The target is a PepSY domain-containing protein from Paenibacillus, possibly a single domain of it.

Target sequence: MKKIYLILLMAVSITVIYQLHKPTIREDKAILKAKEYVNVINEKKSTGFHINRVTYCLLDNDTVWNRIIGSRQWTVMVDGVSVEINAYTGEFVRMIFPLDGVITELPK

Starting minibinder: SAEYERRAAAFLADLEAANPSPAETLARVRRFLEAEGFSEEKIEGALRKTRHALKYVRKNGLSMADLVSILSEVFLGKRLPQ

Computed backbone of the complex, before any changes:
């Protein structure tokens, strides 16, 4: 009985320590990925959004809890388009257009 | 339209001058977009962008003028020529 609780506590502790030290992609890569995703929209939707100006780049949800559960994201605003990117993998999460719709999947 | 752009610019100027709290900023943005007749989906998207802009401004010690500059891209975002 006590032995199994000790093993579980140790496993949880190791997991927490691992998650706290898990690296995120760097800001410059997040910006590159954001521009890449906007460019996919321009290609598939013929929208003509520019990708020259980065208004801001924010590492969002950077709290101890969110580091443990792995929920941190980069939010990059590129010429008025907001792109949300998984902070660990660089995968697309969400794109929000100026006073327009939100997409959660890139078009194929 | 030119009329919407005028109202949006006036709203942002009033927002900058009032320099309200983050919570009041979000409330003002919601009220403006509701009054302009935007759908709930568009309003929620704009509020999400506003929350992120507020976090960015606070993190970097920036001013309400910087927030308004960011929000002008949200409210007056134009499709630029290709």
């Amino acid at each position: 009985m006590k032995k199994i609780y000790l093993i579980l506590l140790m496993a949880v502790s190791i997991t927490v320590i691992y998650q706290l030290h898990k690296p995120t992609i760097r800001e410059d890569k997040a910006i590159l990925k954001a521009k890449e995703y906007v460019n996919v929209i321009n290609e598939k939707k013929s929208t003509g959004f520019h990708i020259n100006r980065v208004t801001y780049c924010l590492l969002d949800n950077d709290t101890v809890w969110n580091r443990i559960i792995g929920s941190r994201q980069w939010t990059v605003m590129v010429d008025g388009v907001s792109v949300e990117i998984n902070a660990y993998t660089g995968e697309f999460v969400r794109m929000i257009f100026p006073l327009d719709g939100v997409i959660t999947e890139l078009p194929k | 339209s030119a009329e919407y752009e005028r109202r949006a610019a006036a709203f942002l100027a009033d927002l900058e001058a009032a320099n309200p709290s983050p919570a009041e900023t979000l409330a003002r943005v919601r009220r403006f977009l509701e009054a302009e007749g935007f759908s709930e989906e568009k309003i929620e998207g704009a509020l999400r962008k506003t929350r992120h802009a507020l976090k960015y401004v606070r993190k970097n010690g920036l001013s309400m003028a910087d927030l308004v500059s960011i929000l002008s891209e949200v409210f007056l975002g134009k499709r630029l020529p290709q």

All structures and changes in binding described here were computed, and none was checked by experiment.

## Mutant 1: H52→Q

The binder's H52, in helix 3, lay against the target's L58 and T75 and hydrogen-bonded to its D60. Replacing it with glutamine made no appreciable difference to predicted binding, and the starting design was kept.

Q52 still touched T75, but its hydrogen bonds went to the target's S82 and E84. Nearby, the binder's K49 lost its contacts with target M77 and the F97 backbone, and its K55 left L58. The new polar partners may have roughly made up for what was lost.

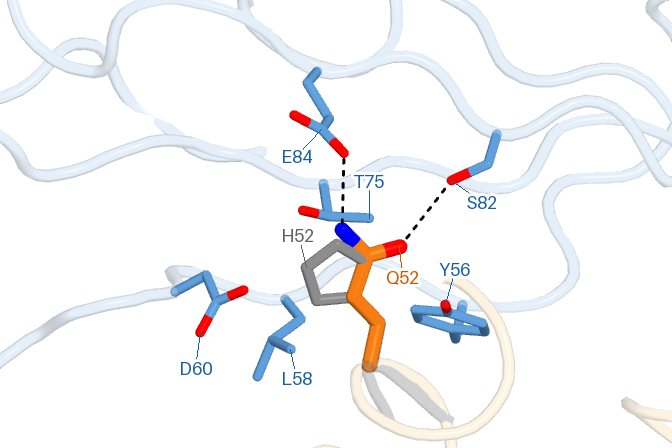
H52→Q among target Y56, L58, D60, T75, S82 and E84, with the old side chain in gray, the new one in orange and target residues in blue. Each close-up shows one of several predicted models, with close polar atoms joined by dashes; the discussion ignores those that don't recur across predictions.

## Mutant 2: K42→F/H52→S

Both edits fell in helix 3, where K42 rested on the target's L99 and D100 and H52 reached its L58, D60 and T75. This mutant underperformed the starting design in silico and was dropped.

The binder shifted on the target. F42 touched L99 alone, and S52 exchanged all of histidine's partners for target Y56. Serine was probably too short to reach D60, and phenylalanine offered no charge to complement D100, but either edit could have caused the decline.

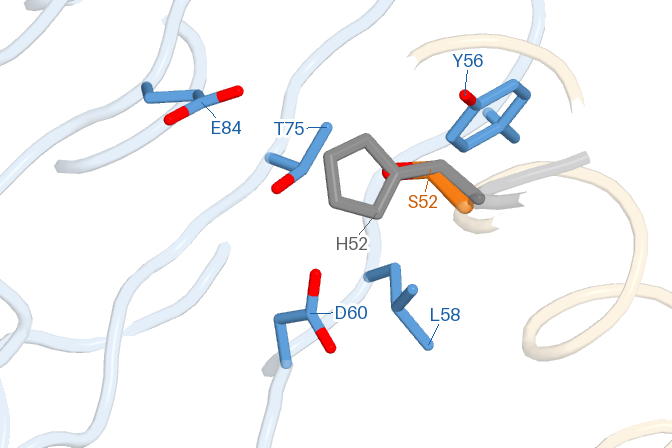
H52→S shown with target Y56, L58, D60, T75 and E84.

## Mutant 3: A46→Q/Y56→H

In helix 3, the binder's A46 only grazed target L99, while its Y56 lay against the target's own Y56. The pair of edits was predicted to be harmless but no help, so neither was adopted.

Q46 formed a hydrogen bond to the backbone of target F97, and H56 preserved the contact with target Y56. The binder's Y4 also replaced its L33 against L99. The smaller ring seemed an adequate substitute, although a gain from one edit could have masked a loss from the other.

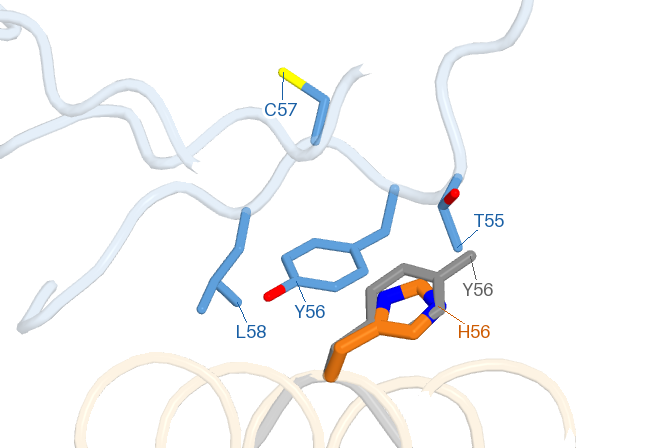
Y56→H beside target T55, Y56, C57 and L58.

## Mutant 4: F38→W/R48→Y

The binder's loop residue F38 touched target L99. R48, in helix 3, formed a salt bridge with target E84 and lay along I96 and R94, despite sharing the latter's positive charge. The mutant was a far poorer predicted binder than the starting design and was discarded.

W38 stayed on L99, though the binder's L33 lost touch with it. Y48 contacted I96 and hydrogen-bonded to E84. Giving up the salt bridge may have cost more than was gained by removing the repulsion with R94, or the larger tryptophan may have fitted badly.

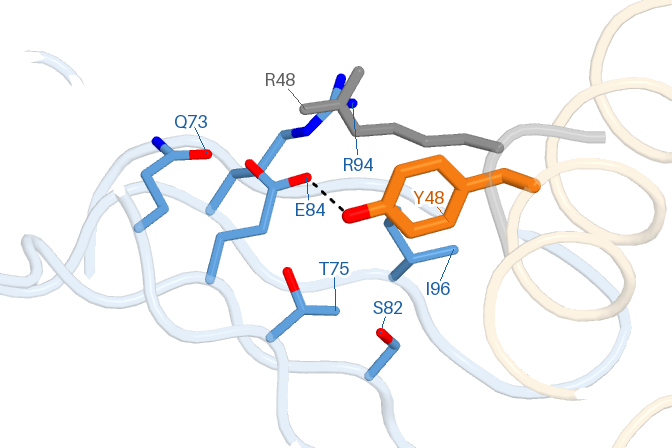
R48→Y shown with target T75, S82, E84, R94 and I96.

## Mutant 5: K59→F/R79→N

K59, in the binder's helix 3, leaned on target L58, and R79, in the loop after helix 4, had no lasting contact with the target. With both replaced, the design ranked higher and became the best design so far.

F59 kept the contact with L58, a natural partner for a hydrophobic ring. N79 settled against the target's F49, H50, V81 and P98 and hydrogen-bonded to the backbone of H50 and D79. The binder's V74 and K78 also gained contacts, with M77 and H50 respectively. A short amide can both donate and accept backbone hydrogen bonds, so it plausibly anchored the loop, though this mutant could not separate its contribution from that of F59.

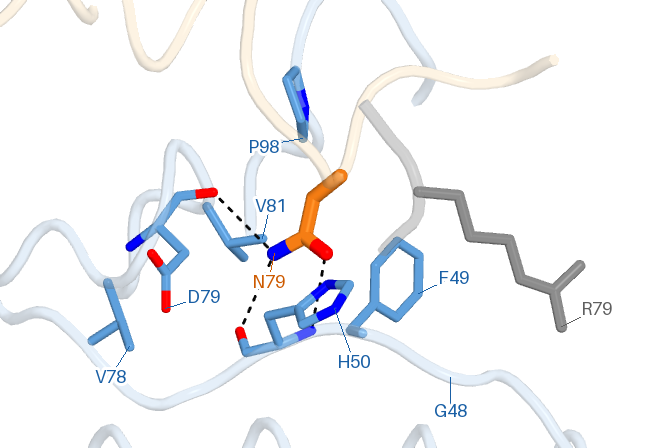
R79→N among target F49, H50, D79, V81 and P98.

## Mutant 6: N79→Y

This edit put tyrosine in place of the binder's new N79, which sat among target F49, H50, V81 and P98 and bonded to the target backbone. It was predicted to be very harmful, and asparagine stayed.

Y79 merely brushed F49 and P98, and the backbone hydrogen bonds disappeared. The binder's F75 and K78 also came away from L99 and H50. The ring probably could not fit where the amide had, loosening the surrounding segment.

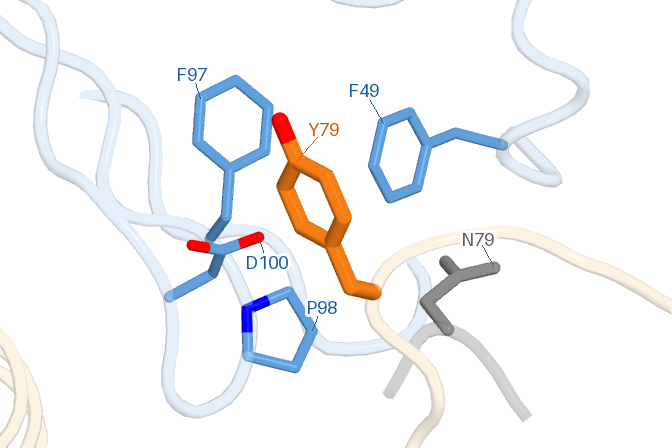
N79→Y near target F49, F97, P98 and D100, with the old binder superimposed on the new pose.

## Mutant 7: K42→Y

The binder's K42, which lay across target L99 and D100, was changed on its own this time. The tyrosine mutant ranked lower than the best design so far and was set aside.

Like phenylalanine before it, Y42 touched L99 but not D100. The binder's V74, F75 and K78 lost their contacts with M77, L99 and H50 as well. A broad, rigid ring here may have disturbed how helix 4 and the following loop met the target.

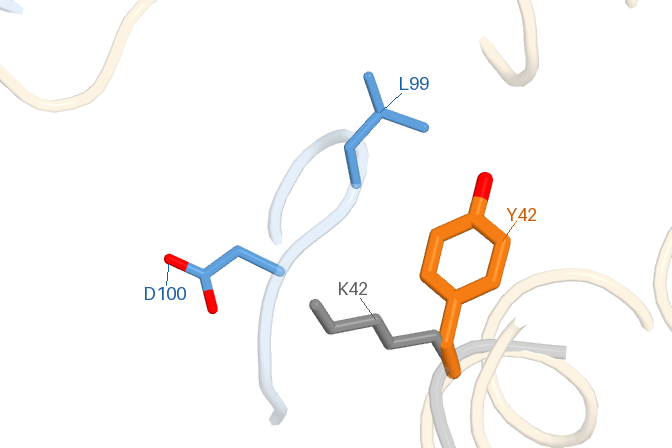
K42→Y next to target L99 and D100.

## Mutant 8: K49→F/F75→M

The binder's K49, in helix 3, ran past target M77, S82 and I96 and hydrogen-bonded to the backbone of G80, I96 and F97. F75, in helix 4, rested on target L99. The double mutant underperformed by a wide margin in silico, and neither edit was retained.

F49 of the binder contacted M77, S82 and P98 but could make no side-chain hydrogen bonds, and M75 hardly reached L99. Leaving the target's backbone groups without a polar partner was a likely cost, although the weaker cover of L99 may also have mattered.

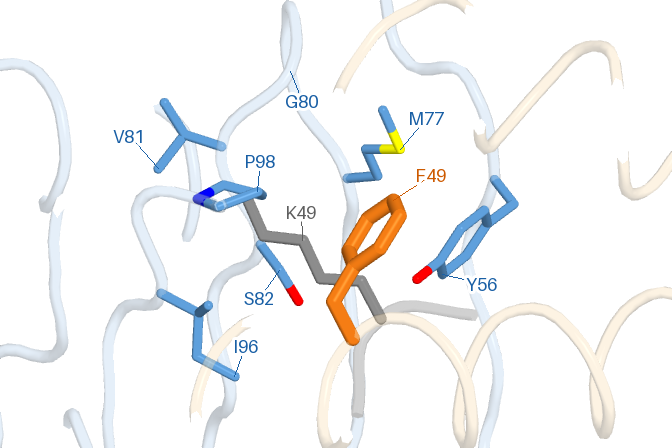
K49→F among target M77, G80, V81, S82, I96 and P98.

## Mutant 9: K42→I/K78→S

Two binder lysines were replaced: K42, against target L99 and D100, and K78, a loop residue against target H50. The result was a better predicted binder, and it took over as the best design so far.

Unlike the aromatic replacements, I42 kept both L99 and D100, which suggested that an aliphatic side chain suited the spot even without a charge. S78 only skimmed H50, and the binder's N79 lost contact with P98. With no new contacts, the gain had no clear structural explanation and could not be assigned to either edit.

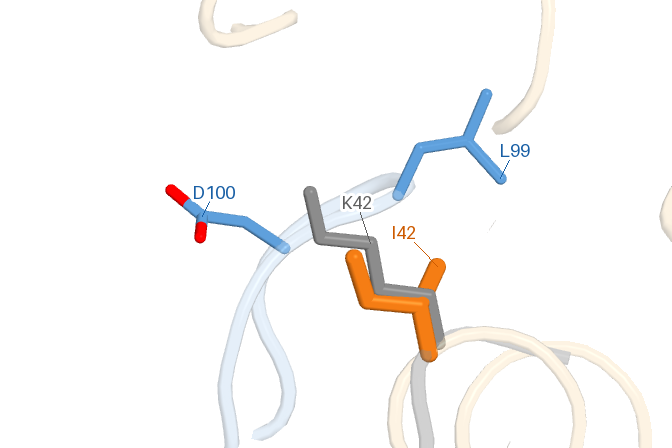
K42→I next to target L99 and D100.

## Mutant 10: F38→Y/E73→F

The binder's F38 lay on target L99. E73, in helix 4, formed a salt bridge with target R53 and both touched and hydrogen-bonded to T55, while sitting near the similarly charged D79. This combination ranked far lower than the best design so far and was rejected.

The mutant could not be placed reliably on the target, so its contacts were unknown. Phenylalanine could not have reproduced the polar interactions of E73, which offered one explanation, but the hydroxyl added at position 38 could not be excluded as a cause.

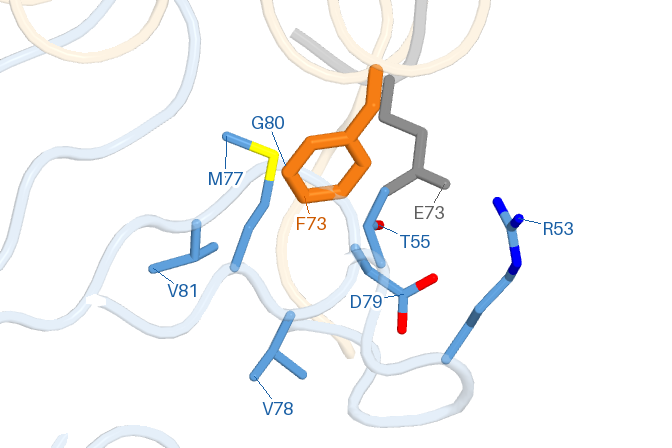
E73→F near target R53, T55, M77 and D79, with the mutant superimposed on the earlier design's pose.

## Mutant 11: N79→R

Here the binder's original arginine returned in place of N79, which touched target F49, H50 and V81 and bonded to the backbone of H50 and D79. The reversal made a much poorer predicted binder and was not kept.

R79 made only glancing contact with P98 and L99. Its binder neighbours were displaced too: L80 moved from P98 and L99 to F49, and P81 left D100. Arginine was presumably too long to bond where asparagine had. As a single edit, this supported a real role for N79 in the gain of mutant 5.

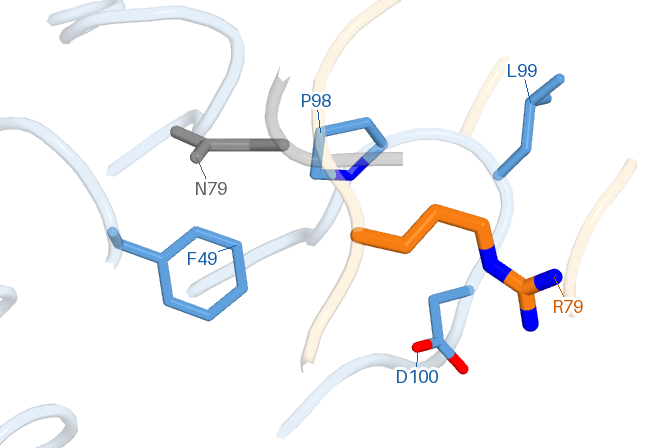
N79→R near target F49, P98, L99 and D100, with the old binder overlaid on the new pose.

## Mutant 12: F38→L/N79→L

Leucine replaced both the binder's F38, which covered target L99, and its N79, which was bonded to the backbone of target H50 and D79. Together the edits were predicted to be strongly harmful, and both were abandoned.

L38 scarcely touched L99, and L79 scarcely touched P98. The binder's F75 and L80 also lost L99. Leucine is close to asparagine in size but has no amide, so position 79 seemed to need polarity as well as compactness. The simultaneous change at 38 left that inference uncertain.

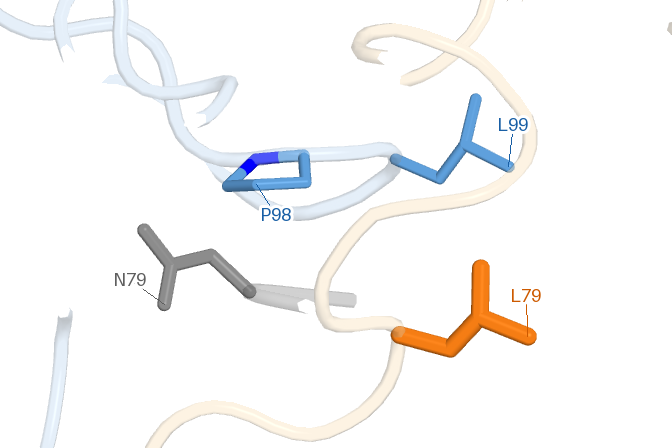
N79→L near target P98 and L99, with the old binder aligned onto the new pose.

## Mutant 13: S78→Y

The binder's loop residue S78 was in only faint contact with target H50. With tyrosine there, the design underperformed badly in silico, so serine remained.

Y78 found no stable partner, and the adjacent N79 lost its contact with target V81. The bulky ring may have disturbed the loop that positioned N79, although the modest contact changes did not fully explain so large a drop.

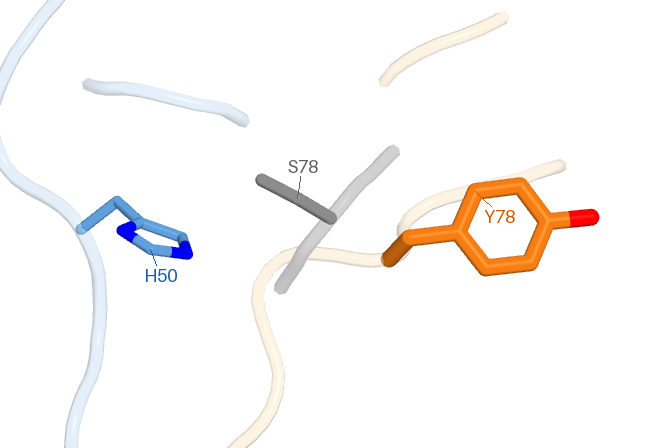
S78→Y beside target H50.

## Mutant 14: K49→Q

The binder's K49 lay against target M77, S82 and I96 and donated hydrogen bonds to the backbone of G80, I96 and F97. The glutamine mutant outperformed the best design so far in silico and replaced it.

Q49 kept the same packing partners and the bond to G80, and exchanged the other backbone bonds for one to S82. Elsewhere, the binder's H52 and V74 gained E84 and P98, while H52 and K55 left L58 and E73 lost its bond to T55. A neutral amide may have been easier to bury beside M77 and I96 than a charged amine, while still offering the hydrogen bonds that phenylalanine could not.

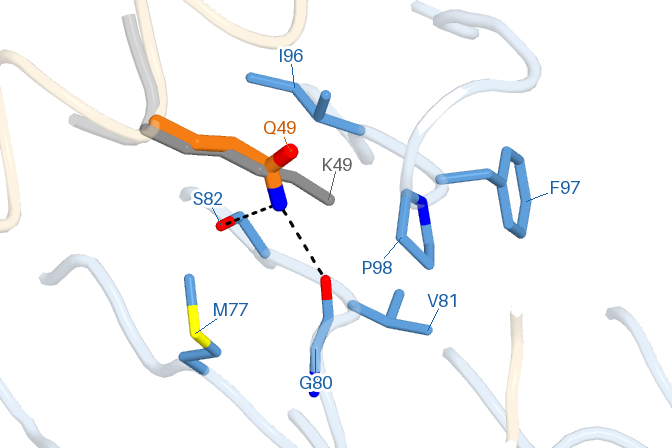
K49→Q among target M77, G80, S82, I96 and F97.

## Mutant 15: K55→Y

K55, in the binder's helix 3, formed a salt bridge with target D60. Tyrosine left the ranking essentially unchanged, and the lysine was retained.

Y55 gave up the salt bridge and lay on target L58, while the binder's F59 lost that same leucine. One ring appeared to have taken over from another, with no net benefit.

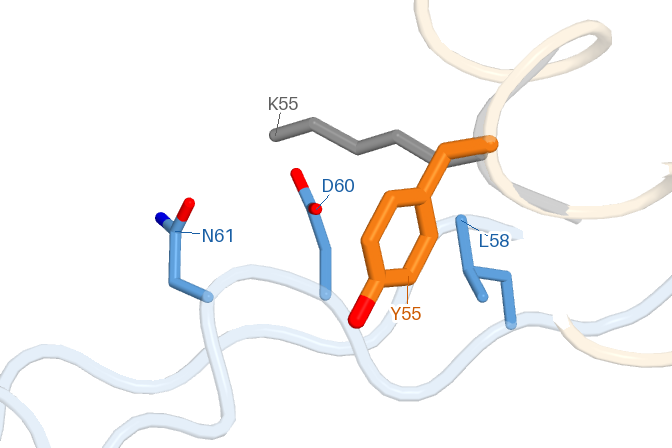
K55→Y shown with target L58, D60 and N61.

## Mutant 16: S78→G

In the best design so far, the binder's S78 rested against target H50. Removing its side chain was predicted to be harmless, but brought no gain and was not carried forward.

G78 made only slight contact with H50. The serine side chain therefore seemed to contribute little, in keeping with a position that tolerated small residues better than a bulky ring.

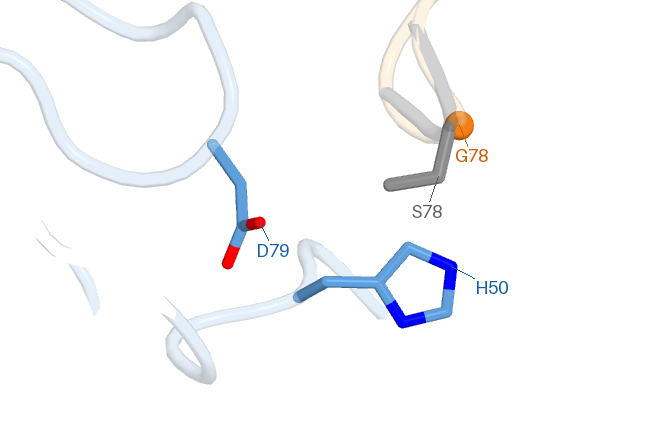
S78→G beside target H50 and D79.

## The resulting design

Mutant 14 was the best overall, carrying K42→I/K49→Q/K59→F/K78→S/R79→N. It was a far better predicted binder than the starting design, and its interface was modelled with confidence.

Final sequence: SAEYERRAAAFLADLEAANPSPAETLARVRRFLEAEGFSEEIIEGALRQTRHALKYVRFNGLSMADLVSILSEVFLGSNLPQ

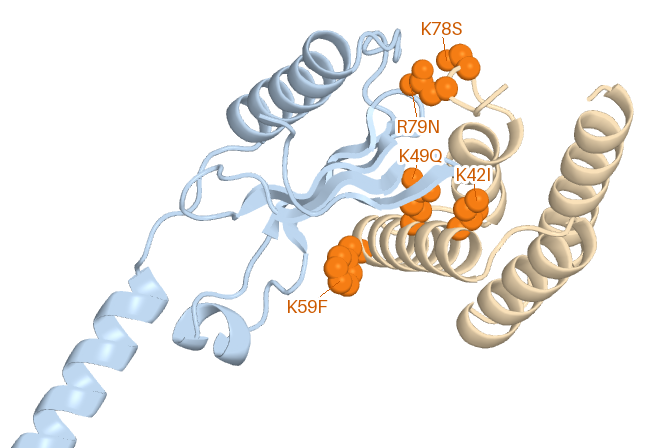
The whole final complex, with the target in pale blue, the binder in pale orange and the side chains that differ from the start as orange spheres.

## What the target wanted

The predictions most clearly favored compact, neutral amides at two binder positions. N79 bonded to the backbone of target H50 and D79, and every mutant with tyrosine, arginine or leucine in its place ranked far lower. Q49 combined hydrogen bonds to target G80 and S82 with packing against M77 and I96.

Around these, the favored design used hydrophobic side chains. Its F38, I42, F75, L80 and P81 surrounded target L99, its I70 and V74 covered M77, and its Y56 and F59 met L58. It also kept salt bridges from binder R48, K55 and E73 to target E84, D60 and R53. The K55 bridge proved replaceable, as did the bond from binder H52 to D60 when glutamine found other partners. Mutants that replaced R48, E73 or F38 all ranked far lower, but each carried a second edit, so preserving those residues was a precaution rather than a demonstrated need.

The main thing to avoid, in these predictions, was an aromatic ring at binder position 42, 78 or 79, and probably at 49. They favored an aliphatic side chain at 42, a small residue at 78, and hydrogen-bonding amides where the binder met the target's backbone.